Minibinder variants against the acetyltransferase AaaT

The target was L-amino acid N-acetyltransferase AaaT from Gammaproteobacteria.

Target sequence: MRGDLEIYATRSEDIDDFYAALSSVVNEGRFLLMSEPPSLEQVRAFILANIENNSAQYVARIDGRLVGWADIVPSQRSTMTHGARLGMGIVCGHRRQGIGSALLSTALSHAWQTGLKRIELEVFADNEVAIHLYKTNGFNIEGTKRFARYSDEHYQDIVQMAQYRI

Starting minibinder: MKKLSISIYKNPEDDNHLVIEIEYEDEDGKPRKLRVIMPIFSPPEMKKALKDFIKIAKKLLKLVE

Modelled complex:
Amino acid sequence: MRGDLEIYATRSEDIDDFYAALSSVVNEGRFLLMSEPPSLEQVRAFILANIENNSAQYVARIDGRLVGWADIVPSQRSTMTHGARLGMGIVCGHRRQGIGSALLSTALSHAWQTGLKRIELEVFADNEVAIHLYKTNGFNIEGTKRFARYSDEHYQDIVQMAQYRI
Amino acid sequence: MKKLSISIYKNPEDDNHLVIEIEYEDEDGKPRKLRVIMPIFSPPEMKKALKDFIKIAKKLLKLVE
Repeated sequence: MRGDLEIYATRSEDIDDFYAALSSVVNEGRFLLMSEPPSLEQVRAFILANIENNSAQYVARIDGRLVGWADIVPSQRSTMTHGARLGMGIVCGHRRQGIGSALLSTALSHAWQTGLKRIELEVFADNEVAIHLYKTNGFNIEGTKRFARYSDEHYQDIVQMAQYRI
Repeated sequence: MKKLSISIYKNPEDDNHLVIEIEYEDEDGKPRKLRVIMPIFSPPEMKKALKDFIKIAKKLLKLVE
């Protein structure tokens, strides 16, 4: 069953729900590079900074429940500010329903409009679903970091992807 | 009869933002809404965003061909 889906730029009122959604996906240990969820204070600071800077940061809600996010945050290095890094996630039980594509398309449109020239991301090599999502949204593989993360007694490769508007 | 309507209008709460709404019937015939609120972009970027949004709506509807 599907509820009404709403996608909009993250607001300060969303901080607690964002924290809960991010924490749930991080704790699955399968999809995000973080090994532990950040603190609520770190999430608050992250969201408030993105609001202040008008960085592309979007949430998806189904019938009021926050189920996903996408953020595209510009580099802070002075010679790399034309580029940004994508982070996104979908809460368990809501994947494979087009929500990720909707979030990503919306965030990308915003990010390009702000004048960025490069958007990049990192993803575990065995996350075939996410890699397919990124490819269908214009990302290409630039390389693979072999044995880049060690967790749960195994190594994971990390794929680097990017797209450009030069 | 299956209905799909698309509405595009300025956000009455923030005129620097656009609202894109798609109203449709889900698999059970229940009325549903997809609503996206985004900044107003330049015309070429708006055209691209609308095309992407329509593709997303088709996926969410799981339209049978």

All structures here were predicted, and every binding outcome was computed from their interfaces rather than measured.

1. Replacing I with V at position 37 and D with V at position 52 left computed binding about level, so the starting design was kept. In the binder's third strand, V37 preserved the backbone hydrogen bonding to target I7 and the packing against target Y8, as might be expected of another beta-branched residue. In the binder's helix, V52 rested against target S105, which D52 had only grazed, but this brought no evident benefit.

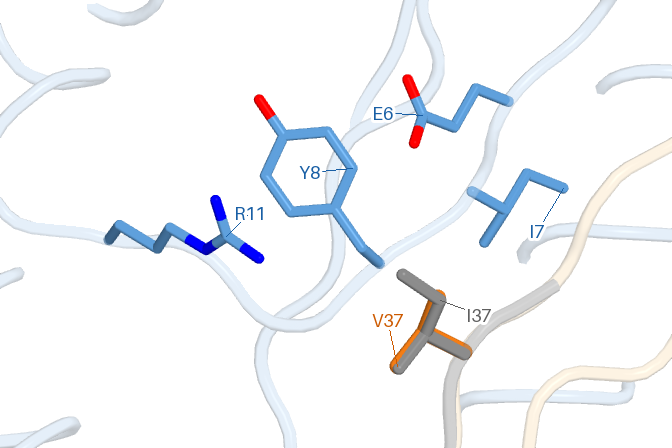
I to V at position 37, with the old side chain in gray, the new one in orange, and target E6, I7, Y8 and R11 in blue. Only one of the repeated predictions is pictured each time, with dashes for its possible hydrogen bonds; only those that persist from model to model count as bonds in the text.

2. With R to H at position 35, the variant ranked about the same as the starting design and was set aside. Binder R35, in the third strand, had paired its backbone with target L5 and I7 and formed a salt bridge with target E6. Histidine kept the pairing, and both hydrogen-bonded to and packed against E6, suggesting that another hydrogen-bond donor could serve here. The pose also shifted, exchanging several contacts elsewhere.

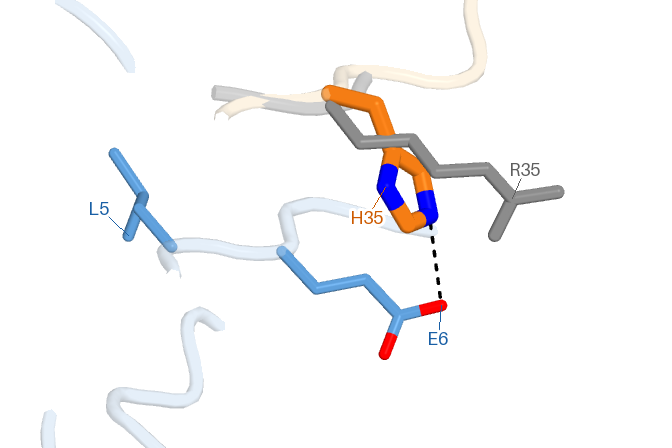
R to H at position 35, beside target L5 and E6.

3. R to D at position 35 made a poorer predicted binder, which was not kept. The variant could not be placed reliably on the target, so its contacts were unknown. Aspartate would put a negative charge beside target E6, plausibly turning arginine's attraction into repulsion.

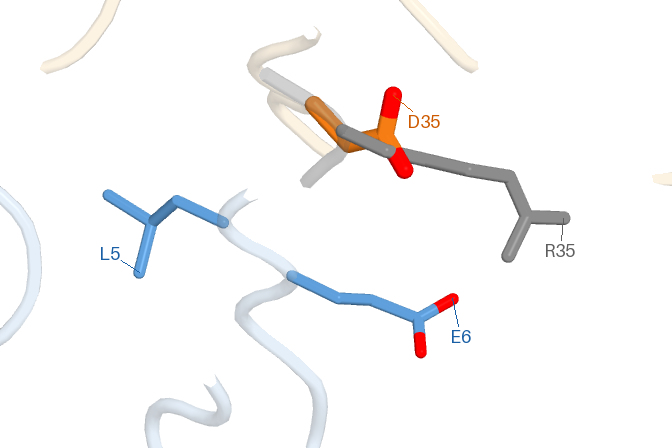
R to D at position 35, with the variant laid onto the earlier design's pose near target L5 and E6.

4. After E to H at position 45, predicted affinity rose, and this became the best design so far. In the binder's helix, E45 had formed a salt bridge with target R165, whereas H45 only brushed target Q113. The pose shifted: binder D52 took over the bridge to R165 and packed against target S109, while binder L34 reached target M1. Some contacts disappeared, including the salt bridge from binder E27 to target R2. The gain may have owed more to this resettling than to histidine's own contact.

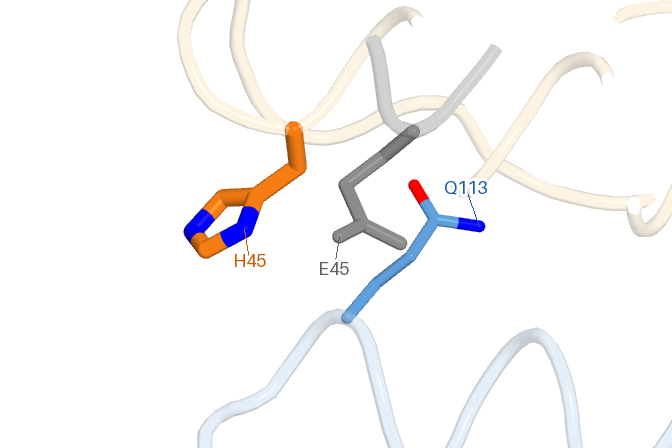
E to H at position 45 near target Q113, with the old binder laid onto the new pose.

5. This variant combined Y to N at position 24, M to H at position 38, P to G at position 39 and D to N at position 52. It ranked lower and was dropped. In the binder's third strand, H38 extended methionine's contact with target S109 to T106 and H110, while G39 traded packing against target H110 for a backbone hydrogen bond to target Y58. Binder N24 lost a faint contact with target M1, and N52 lost the hydrogen bond to S109 and the salt bridge to target R165. Those losses, or glycine's flexibility, may have outweighed the gains, but no replacement was tested alone.

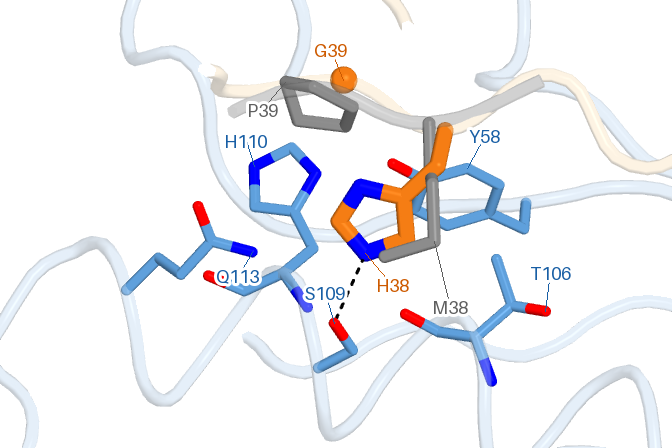
M to H at position 38 and P to G at position 39, with target Y58, T106, S109, H110 and Q113.

6. L to F at position 34 came with V to A at position 36, and computed binding went down, so neither was kept. Both lay in the binder's third strand. F34 touched target M1 and L5 as leucine had, but A36 scarcely reached target I7 and T106, against which valine had packed. Lost hydrophobic packing at position 36 was a likely cause, although the bulkier F34 could have contributed.

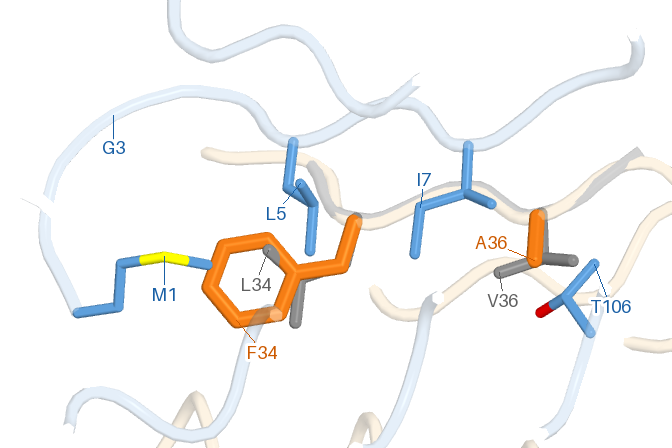
L to F at position 34 and V to A at position 36, with target M1, G3, L5, I7 and T106.

7. Four adjacent replacements were made in the third strand: R to M at position 32, K to Q at position 33, L to I at position 34 and R to Y at position 35. Predicted affinity fell sharply, and the variant was discarded. The original stretch had lain along the target's N-terminal residues, pairing with L5 and I7 and forming the salt bridge to E6. No dependable pose emerged for the new sequence, and the damage could not be assigned to any one replacement.

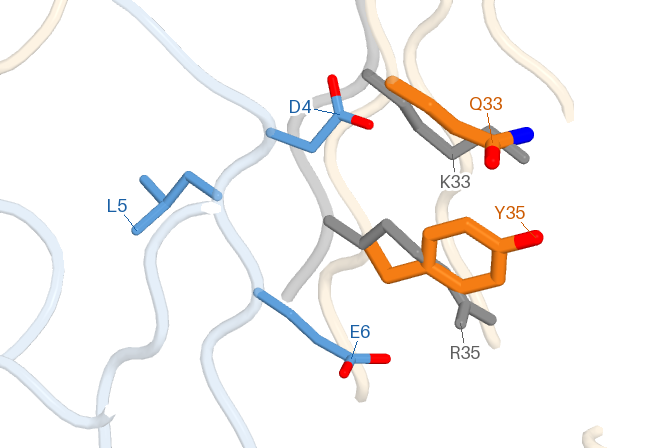
R to Y at position 35 and K to Q at position 33, laid onto the earlier design's pose beside target D4, L5 and E6.

8. Pairing R to F at position 35 with I to L at position 56 gave a much poorer predicted binder, and neither was carried forward. Binder R35 had engaged target E6, while I56, in the helix, had packed against target S105 and T106. With the variant's placement uncertain, this comparison alone could not separate the two effects.

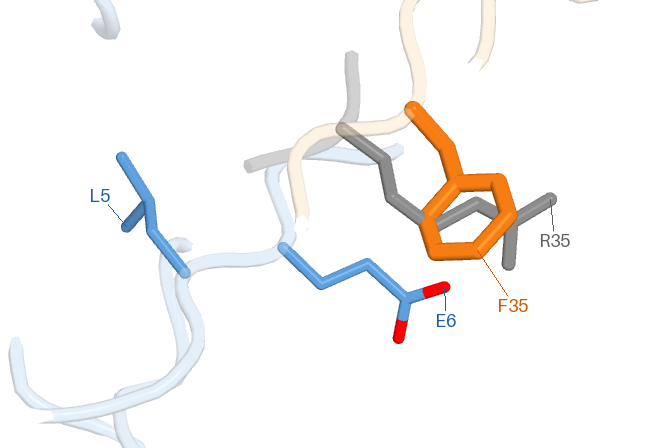
R to F at position 35, with the variant laid onto the earlier design's pose by target L5 and E6.

9. Made alone, R to F at position 35 ranked far lower than the best design so far and was also rejected. Again there was no reliable pose, so this replacement was sufficient for a large drop without any change at position 56. Phenylalanine offers target E6 neither a positive charge nor a side-chain hydrogen bond. Together with the histidine and aspartate variants, this suggested that the position needed a polar partner for that glutamate.

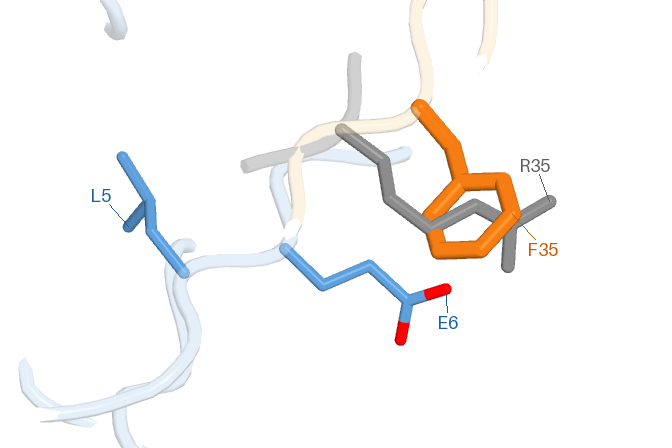
R to F at position 35, overlaid on the earlier design's pose with target L5 and E6.

10. With E to R at position 23, computed binding went up, and the replacement joined H45 in the best design so far. This position lay in the binder's second strand, and neither side chain made a steady contact with the target, so the contacts did not explain the gain. The charge reversal might have acted through the binder's own fold or through longer-range electrostatics.

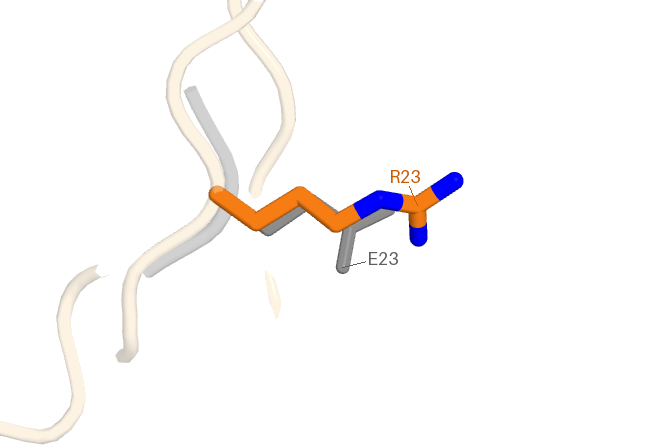
E to R at position 23, with no target residue close enough to be drawn.

11. The variant carrying R to N at position 32 ranked lower, so arginine stayed. In the binder's third strand, N32 still packed against target G3 and added a hydrogen bond to the backbone of target M1. Further hydrogen bonds formed to target M1 and Q113, while binder M38 lost its packing against target Y58 and S109. That loss may have mattered more than the added bonds.

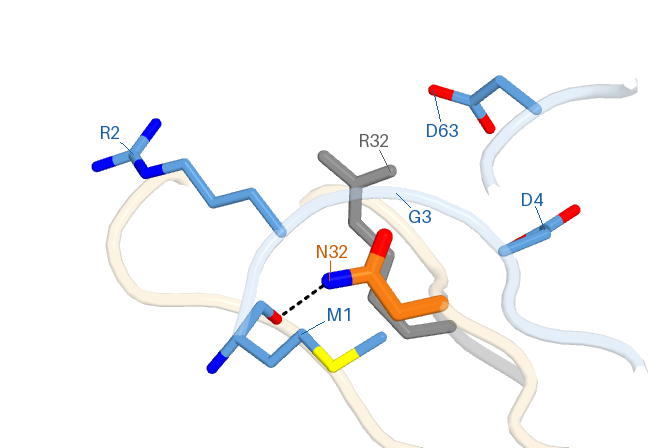
R to N at position 32, with target M1, R2, G3, D4 and D63.

12. K to I at position 59 and L to M at position 63 together made a better predicted binder, and both were carried forward. In the binder's helix, I59 gave up lysine's hydrogen bonds to target S101 and N137 and its contact with S105, but still packed against target S101 and A102. Binder M63 kept leucine's contact with target G98 and also reached target M1 and L5. Elsewhere, binder H17 and P39 gained hydrogen bonds to target Y58 and Q113, respectively, as binder M38 and A49 lost packing. Broader nonpolar contact at the helix end plausibly helped, though neither replacement was isolated.

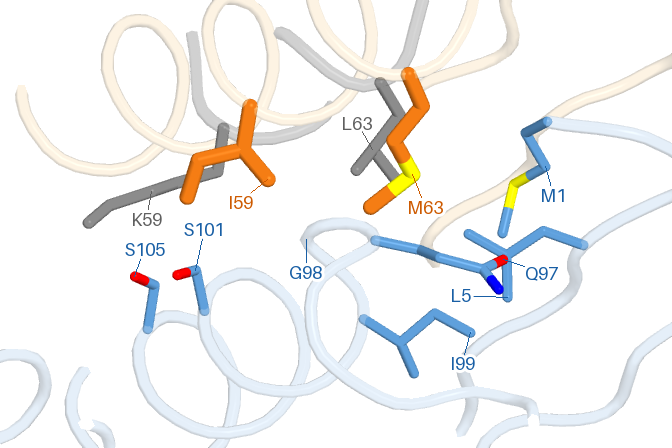
L to M at position 63 and K to I at position 59, with target M1, L5, G98, S101 and S105 among the residues drawn.

13. Following I to V at position 40 and F to L at position 53, predicted affinity rose, and the variant became the best design so far. Binder V40, in the loop after the third strand, only skimmed target Q113, as isoleucine had. Position 53, in the helix, had no lasting target contact before or after. The contacts therefore left this improvement unexplained.

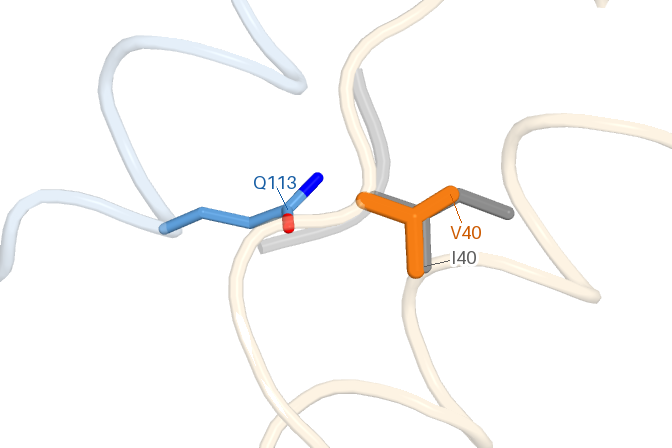
I to V at position 40, beside target Q113.

14. E to D at position 13 left the ranking essentially unchanged and was not adopted. Binder E13, in a loop, had made only glancing contact with target R11, and the shorter aspartate made no steady contact. Despite the opposite charges, that encounter apparently contributed little.

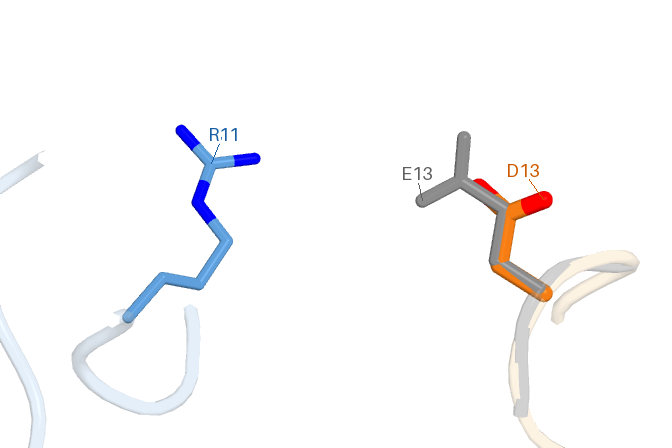
E to D at position 13, near target R11.

15. This variant brought together M to P at position 1, M to L at position 38, P to R at position 39 and F to L at position 41. Computed binding went up, and all four were kept. In the binder's third strand, L38 packed against target T106, S109 and H110, where methionine had by then only grazed the first two. Binder R39 retained proline's contacts with target H110 and Q113, though not S109, and added hydrogen bonds to target N54 and, through its backbone, Y58. In the following loop, L41 preserved phenylalanine's contacts with target H110, Q113 and T114. Binder position 1 stayed out of the interface, and binder H17 and K55 lost hydrogen bonds. Closer packing at 38 and arginine's polar reach at 39 were plausible contributors, but the credit could not be divided.

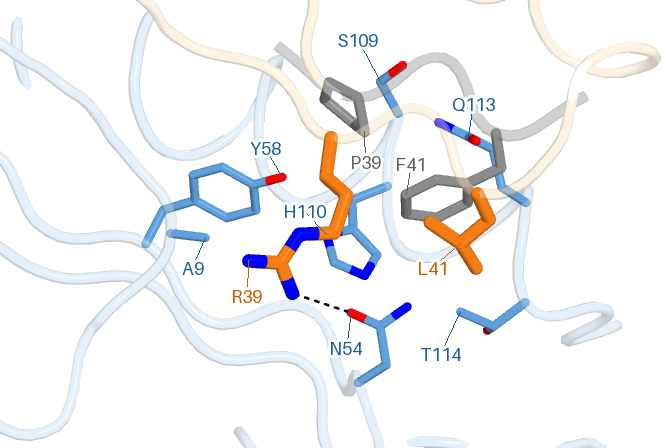
P to R at position 39 and F to L at position 41, with target A9, N54, Y58, S109, H110, Q113 and T114.

16. With D to V at position 28 and K to Q at position 55, predicted affinity stayed about the same, and neither replacement was retained. These binder positions, in a loop and the helix respectively, made no steady target contact in either form, consistent with the lack of effect.

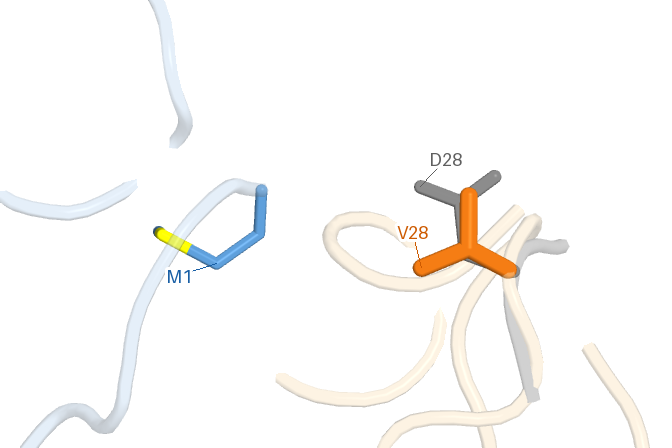
D to V at position 28, with target M1.

The best design overall was variant 15, which ranked far higher than the start and had a confidently predicted interface: PKKLSISIYKNPEDDNHLVIEIRYEDEDGKPRKLRVILRVLSPPHMKKALKDLIKIAKILLKMVE

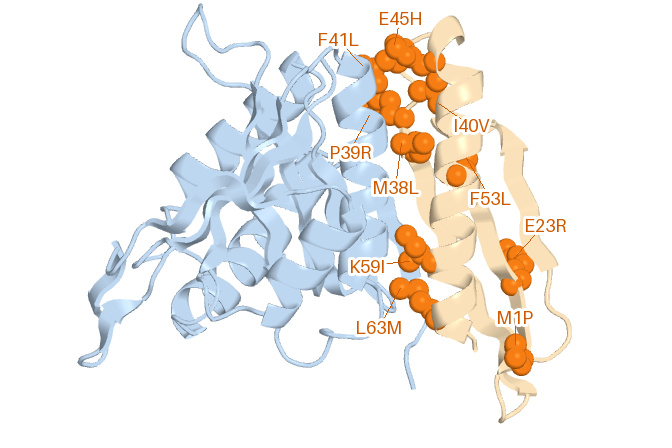
The whole final complex, with the target in pale blue, the binder in pale orange and side chains that differ from the start as orange spheres.

The predictions favored a binder whose third strand paired with target L5 and I7 through the backbones of positions 33, 35 and 37. Along that strand, they favored R32 against target G3 and aliphatic side chains at 34, 36 and 37 against target L5, I7 and Y8. Position 35 appeared to need a partner for target E6, with arginine and histidine serving about equally.

A second surface met the target helix spanning S101 to T114. Here the favored design used nonpolar binder residues L38, L41, I56 and I59, with M63 against nearby target L5 and G98. Hydrogen bonds joined binder R39 to target N54, binder H45 to target Q113, and binder D52 to target S109. Several of these residues were tested only in combination, and binder R23 and the V40 and L53 pair helped without evident new contacts.

The predictions argued against phenylalanine or aspartate at binder position 35 and asparagine at 32. Less certainly, because other replacements accompanied them, they also disfavored tyrosine at 35, alanine at 36, and glycine at 39 together with asparagine at 52.